# Reshaping an antibody against a HIT domain protein

The starting design is an antibody Fv that sits across several loops and short helices of a bacterial HIT domain-containing protein.

Target: MAETIFSKIIKREIPSTIRFEDEDFIVINDIYPKAPVHVLIIPKKAYESLEAVDLNDDIFYAKLLKKARQVAKELGISDNYKIFMNIGKDVQDIQHLHLHLMGGWKNKEQKSLFSE

Starting design: VH: EVQLVESGAEVKKPGASVKVSCKASGYTFTKSPIHWVRQAPGQRLEWMGWINPAFGNTKYSQKFQDRVTITRDTSASTAYMELSSLRSEDTAIYYCARPSDDHYDSSSYLLLVAFEYWGQGTLVTVSS VL: QSALTQPASVSGSPGQSITISCTGTSSDSGPLYFVSWFQQHPGKAPKLMLYDVSKRPSGVSSRFSGSKSGNTASLTISGLQAEDEADYYCSSLDFSLRTVFGGGTKLTVL

Backbone model:
Amino acid sequence: MAETIFSKIIKREIPSTIRFEDEDFIVINDIYPKAPVHVLIIPKKAYESLEAVDLNDDIFYAKLLKKARQVAKELGISDNYKIFMNIGKDVQDIQHLHLHLMGGWKNKEQKSLFSE
Amino acid sequence: EVQLVESGAEVKKPGASVKVSCKASGYTFTKSPIHWVRQAPGQRLEWMGWINPAFGNTKYSQKFQDRVTITRDTSASTAYMELSSLRSEDTAIYYCARPSDDHYDSSSYLLLVAFEYWGQGTLVTVSS
Amino acid sequence: QSALTQPASVSGSPGQSITISCTGTSSDSGPLYFVSWFQQHPGKAPKLMLYDVSKRPSGVSSRFSGSKSGNTASLTISGLQAEDEADYYCSSLDFSLRTVFGGGTKLTVL
């Protein structure tokens, strides 16, 4: 897989605001947040998308979702948060798997002010 | 139809401030950033910064960060750019711009470069 | 922080193809992510011609195409027409993910 902007962030060649990092994942602020809390959970092993992950790699799928839940707790948004990813060349701007995690809205009215 | 309509031309003295407005219509104002880009006569385009109207957060060019303030009024669907401590080299056309309706996820990086919609430009002249 | 280098001018005859380059330097220009191209006629606001290197907004002619190799992005205009005479700017992100513009290229149609 070709080097991506997220690959360079993992290598610290491009600055970012890193919220958490472990052996498997780096978690950074979204550069243009669409929620009061908006982070990207990025596997250090580079996949183009979810479709590139071996369907039988049960550990990867489990680690990704567990990381999302852990990050939501660490950021204080466990009460209400949204996770999603876009999959495919027509919906991803960067062909490097990442999971959006958003939350921190005070109420439904504030949430409707954001696009997603 | 997306439209960005800017305030009228301004003439200012060195040391003053100017505040240019950009009224948006034809879309939900809070769902897209507004960028400010200027162009001095015969010169290149210069990016000044952006605002997310929903949250009010901003990012500024390093060149302008000490003198520029970008704000918005969501009830008026209007963004503002204020440049202080004006100098003669600040004479330029000031544009507001909005990216295309690209909702793709890649941290929305296309929102930072794909400026599909532009205001008509506001000439600010700084002279003594 | 980083400059993008474009030729000051290019020229071509009606019907020809021309290419305008946009080069980042390895130390100062940033990584040439998400390159866009803008056309600007005198007295007008810029018009987006290409984004994400090669994607065309709705309503932009297929005569405009884009590519990138290494630190150089290219705008190619085929079937050159008189109305293509304008200034052309590339844009990208610098190393701090701020927007930067190239210096501009004046295209003359002879």

Residues are numbered sequentially along each chain. Heavy-chain CDR-H1 and CDR-H2 meet target Y32 and the L113–S115 tail, while CDR-H3 reaches target N86, D93 and H98. The light chain rests against target I5, I14, I31 and I94.

Every structure and binding outcome here is a computed prediction, not a measurement. Each candidate is compared with its parent, the best design so far.

## 1. Heavy-chain D105E

Problem: What does a longer acid do in CDR-H3?

Solution: The candidate is a comparable predicted binder, so the parent stays. Aspartate hydrogen-bonds to target N86 and H98, whereas glutamate bonds to H98 and H100, apparently an even trade.

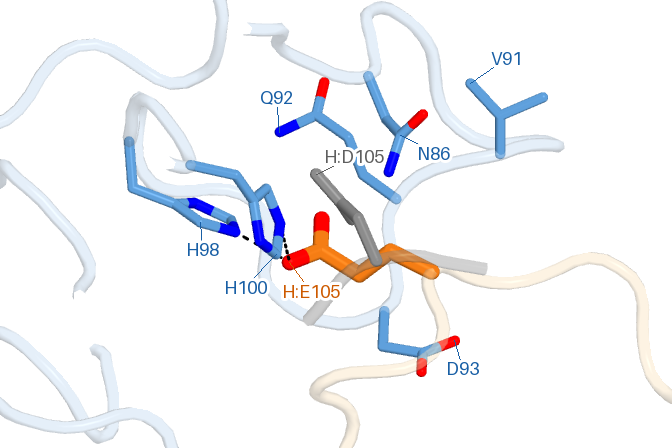
Heavy-chain D105E, with the old side chain gray, the new one orange, and target residues including N86, H98 and H100 blue. These views use one predicted model apiece and draw its polar contacts as dashes; the text goes by what most predictions agree on, which may be fewer bonds.

## 2. Heavy-chain Y109K

Problem: How does lysine compare with this CDR-H3 tyrosine?

Solution: It makes a far poorer predicted binder. Tyrosine lies against target I5, I31 and I94, while lysine cannot be placed reliably. A charge probably suits this hydrophobic patch badly.

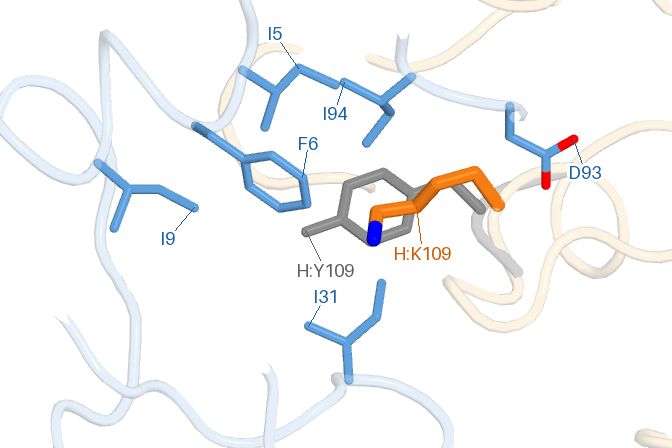
Heavy-chain Y109K beside target I5, I31 and I94.

## 3. Light-chain Y33F

Problem: What happens when this CDR-L1 ring sheds its hydroxyl?

Solution: The result is a better predicted binder and becomes the parent. The ring keeps target I5 and K8 and exchanges I14 for E3 and T4. Heavy-chain S107 and S108 also gain hydrogen bonds, so the benefit may be partly indirect.

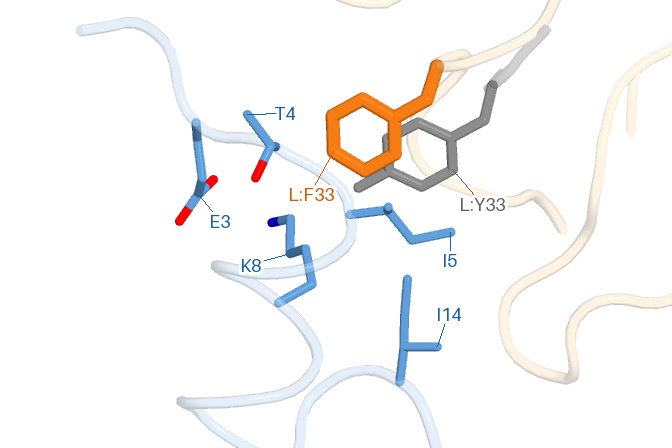
Light-chain Y33F with target E3, T4, I5, K8 and I14.

## 4. Heavy-chain S108D

Problem: How does an acid fare in place of this CDR-H3 serine?

Solution: This candidate is a poorer predicted binder. Serine hydrogen-bonds to target D30, K34 and the Y32 backbone. Aspartate forms a salt bridge with K34 but sits close to D30, where repulsion and lost hydrogen bonds likely outweigh that gain.

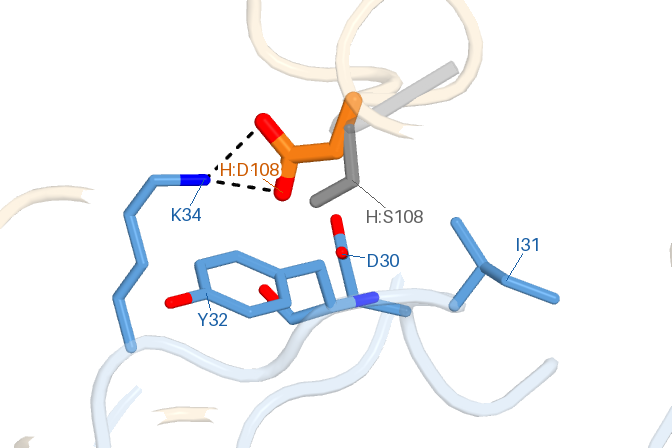
Heavy-chain S108D near target D30, Y32 and K34.

## 5. Heavy-chain D105Y

Problem: What if this CDR-H3 acid becomes aromatic?

Solution: A better predicted binder emerges and takes over as parent. By now the aspartate sits against target D93, another acid. Tyrosine hydrogen-bonds to the backbone of target F114 and E116, touches S115, and bonds to N86 through its own backbone. Both the charge relief and the new contacts may help.

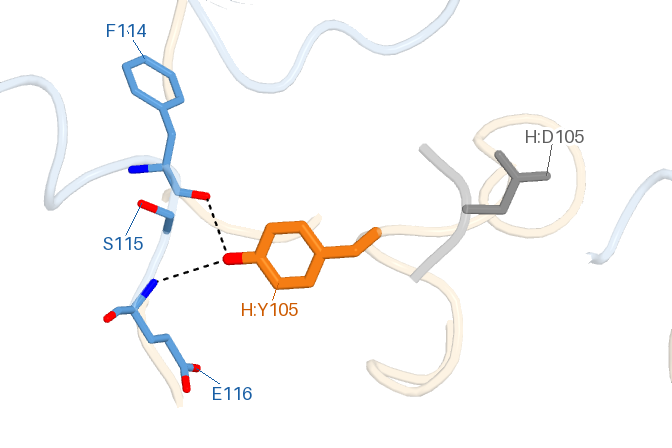
Heavy-chain D105Y near target F114, S115 and E116, with the old binder overlaid on the new pose.

## 6. Heavy-chain L111A

Problem: What comes of shortening this CDR-H3 leucine?

Solution: Alanine gives a poorer predicted binder. Leucine leans on target Y32, whereas alanine makes no lasting contact, suggesting that this packing matters.

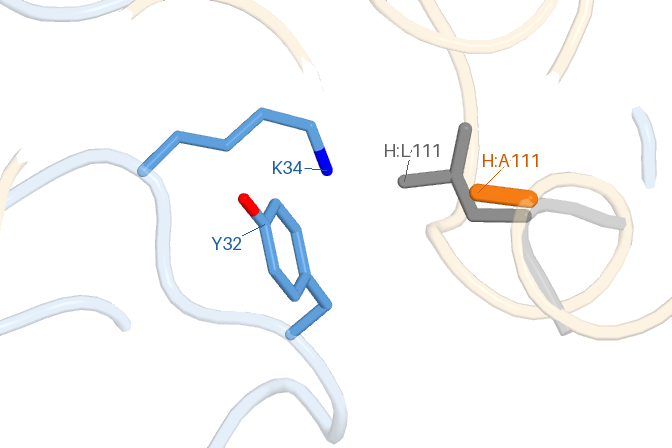
Heavy-chain L111A beside target Y32 and K34.

## 7. Heavy-chain N52Y

Problem: How does a ring compare with this CDR-H2 amide?

Solution: The two are similar predicted binders, and asparagine stays. Tyrosine keeps the hydrogen bond to the target P33 backbone and loses the one to Y32. Added packing against P33 may compensate.

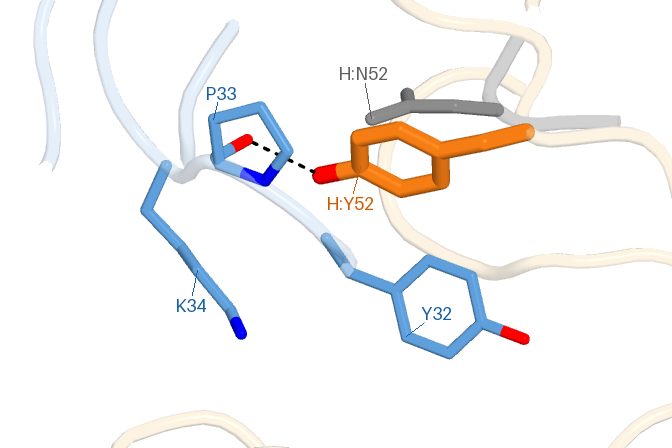
Heavy-chain N52Y with target Y32, P33 and K34.

## 8. Heavy-chain N57T

Problem: What does threonine do further along CDR-H2?

Solution: The candidate is neither a better nor a poorer predicted binder, and is set aside. Neither residue steadily touches the target.

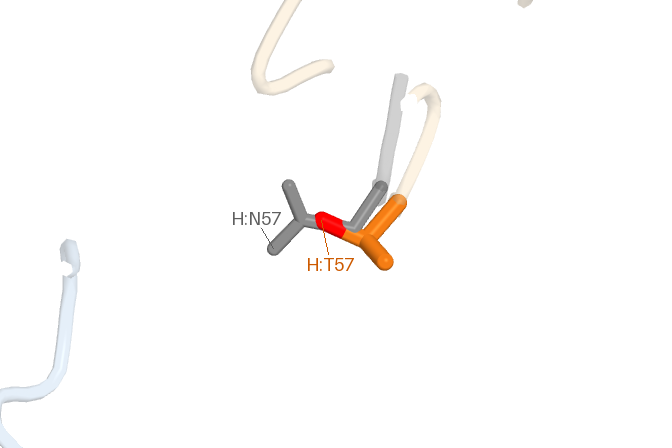
Heavy-chain N57T, with no target residue close enough to draw.

## 9. Light-chain L32G

Problem: What follows from placing glycine in CDR-L1?

Solution: The replacement yields a poorer predicted binder. Neither residue holds a target contact, so direct interactions do not explain this. Glycine may loosen the loop, whose F33 loses touch with target E3.

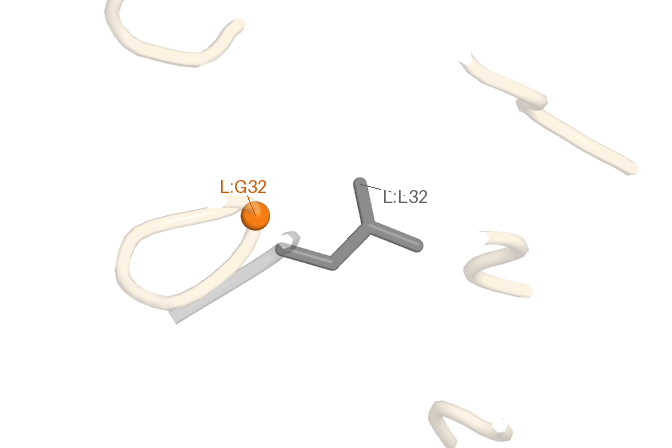
Light-chain L32G, with no target residue within drawing range.

## 10. Heavy-chain Y109M

Problem: How does a flexible hydrophobic side chain fare at this CDR-H3 position?

Solution: It makes a poorer predicted binder. Methionine retains target I5 and I31 but misses F6 and I94, suggesting that the patch favors the ring's breadth as well as its hydrophobicity.

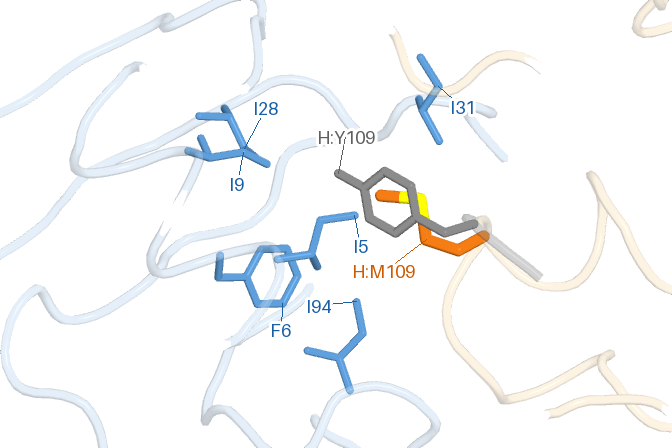
Heavy-chain Y109M among target I5, F6, I31 and I94.

## 11. Heavy-chain P33F

Problem: What if phenylalanine replaces the CDR-H1 proline?

Solution: This is a far poorer predicted binder. Both residues touch target Y32, but heavy-chain N52 loses its hydrogen bond and packing there. The larger ring probably disrupts the arrangement around Y32.

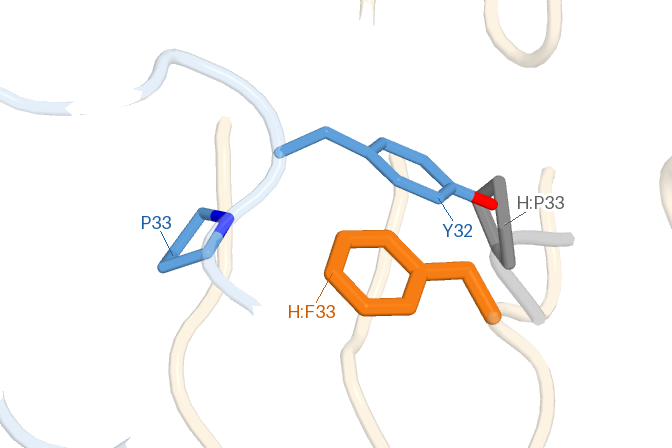
Heavy-chain P33F beside target Y32 and P33.

## 12. Heavy-chain F55L

Problem: How does leucine compare with this CDR-H2 ring?

Solution: Leucine gives a better predicted binder, the new parent. It keeps target P33, P36 and F114 while giving up A35. Heavy-chain T30 and A54 gain packing against target L113, and heavy-chain K31 regains a backbone hydrogen bond to target S115. Less bulk may let these loops settle against the tail.

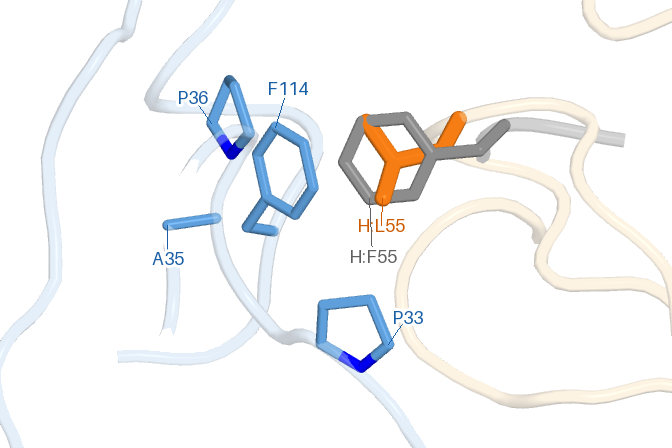
Heavy-chain F55L with target P33, A35, P36 and F114.

## 13. Heavy-chain S107E + light-chain P31V

Problem: What do a CDR-H3 glutamate and a CDR-L1 valine do together?

Solution: The pair makes a better predicted binder and is carried forward. Serine contacts target D93 and I94. Glutamate hydrogen-bonds to target N86, H98 and H100, and through its backbone to K34, though it lies near acidic D93. Valine gives up proline's contact with target K8. The new polar network is a plausible cause, but neither replacement is tested alone.

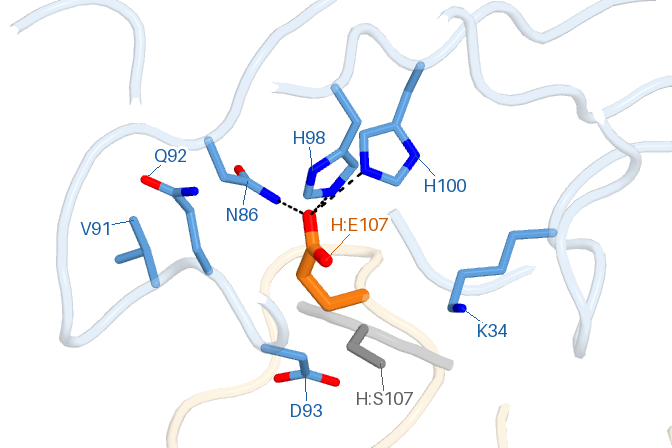
Heavy-chain S107E among target K34, N86, D93, H98 and H100.

## 14. Heavy-chain L111F

Problem: What happens when this CDR-H3 leucine becomes aromatic?

Solution: The candidate is a poorer predicted binder. Phenylalanine keeps leucine's contact with target Y32 and adds K34, so the contacts leave the decline unexplained.

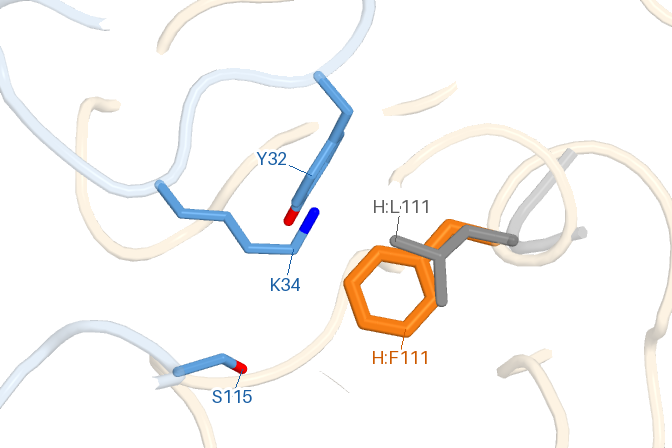
Heavy-chain L111F near target Y32, K34 and S115.

## 15. Heavy-chain K31L

Problem: How does leucine fare in place of this CDR-H1 lysine?

Solution: It gives a roughly equivalent predicted binder, so lysine stays. Both touch target F114 and S115. Leucine trades target L113 for E116 and lacks the backbone hydrogen bond to S115.

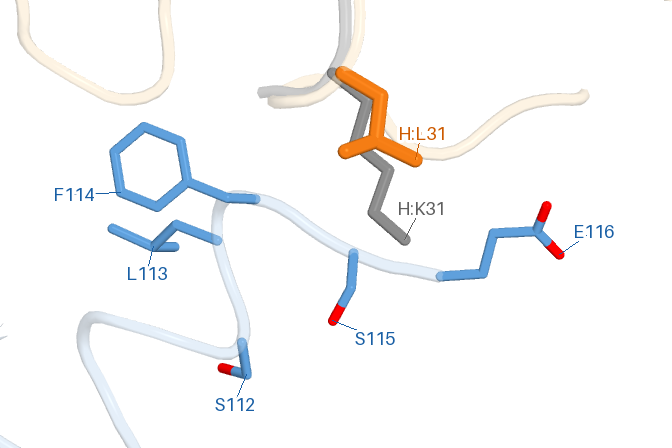
Heavy-chain K31L alongside target L113, F114, S115 and E116.

## What this target wants

The best design is candidate 13, carrying heavy-chain F55L + D105Y + S107E and light-chain P31V + Y33F. It is a far better predicted binder than the start, with a confidently modelled interface.

Final design: VH: EVQLVESGAEVKKPGASVKVSCKASGYTFTKSPIHWVRQAPGQRLEWMGWINPALGNTKYSQKFQDRVTITRDTSASTAYMELSSLRSEDTAIYYCARPSDDHYYSESYLLLVAFEYWGQGTLVTVSS VL: QSALTQPASVSGSPGQSITISCTGTSSDSGVLFFVSWFQQHPGKAPKLMLYDVSKRPSGVSSRFSGSKSGNTASLTISGLQAEDEADYYCSSLDFSLRTVFGGGTKLTVL

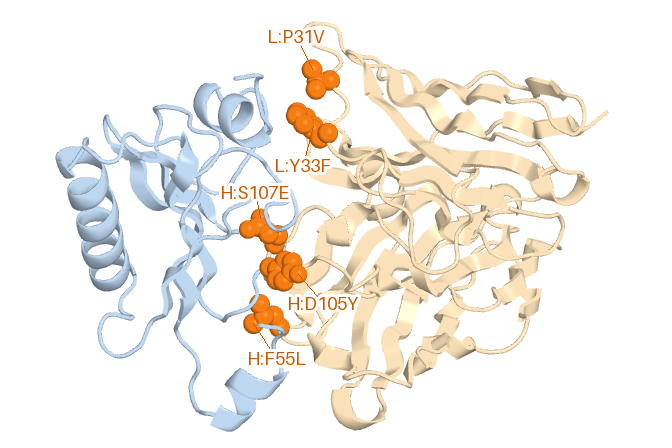
The final complex, with the target pale blue, the binder pale orange and the replaced side chains as orange spheres.

The predictions favor aromatic rings over the target's hydrophobic patch around I5: tyrosine at heavy-chain 109 and phenylalanine at light-chain 33. Around target Y32 and P33 they favor moderate size, with heavy-chain P33, L55 and L111, although heavy-chain 52 tolerates a ring.

On the polar surface, they favor heavy-chain Y105 bonding to target N86, and small, neutral heavy-chain S108 between target D30 and K34. Heavy-chain E107 reaches target H98 and H100, though its benefit is seen only alongside light-chain V31.

They disfavor lysine or methionine at heavy-chain 109, aspartate at 108, phenylalanine at 33, and either alanine or phenylalanine at 111. Glycine at light-chain 32 is also disfavored, even though that position makes no steady contact with the target.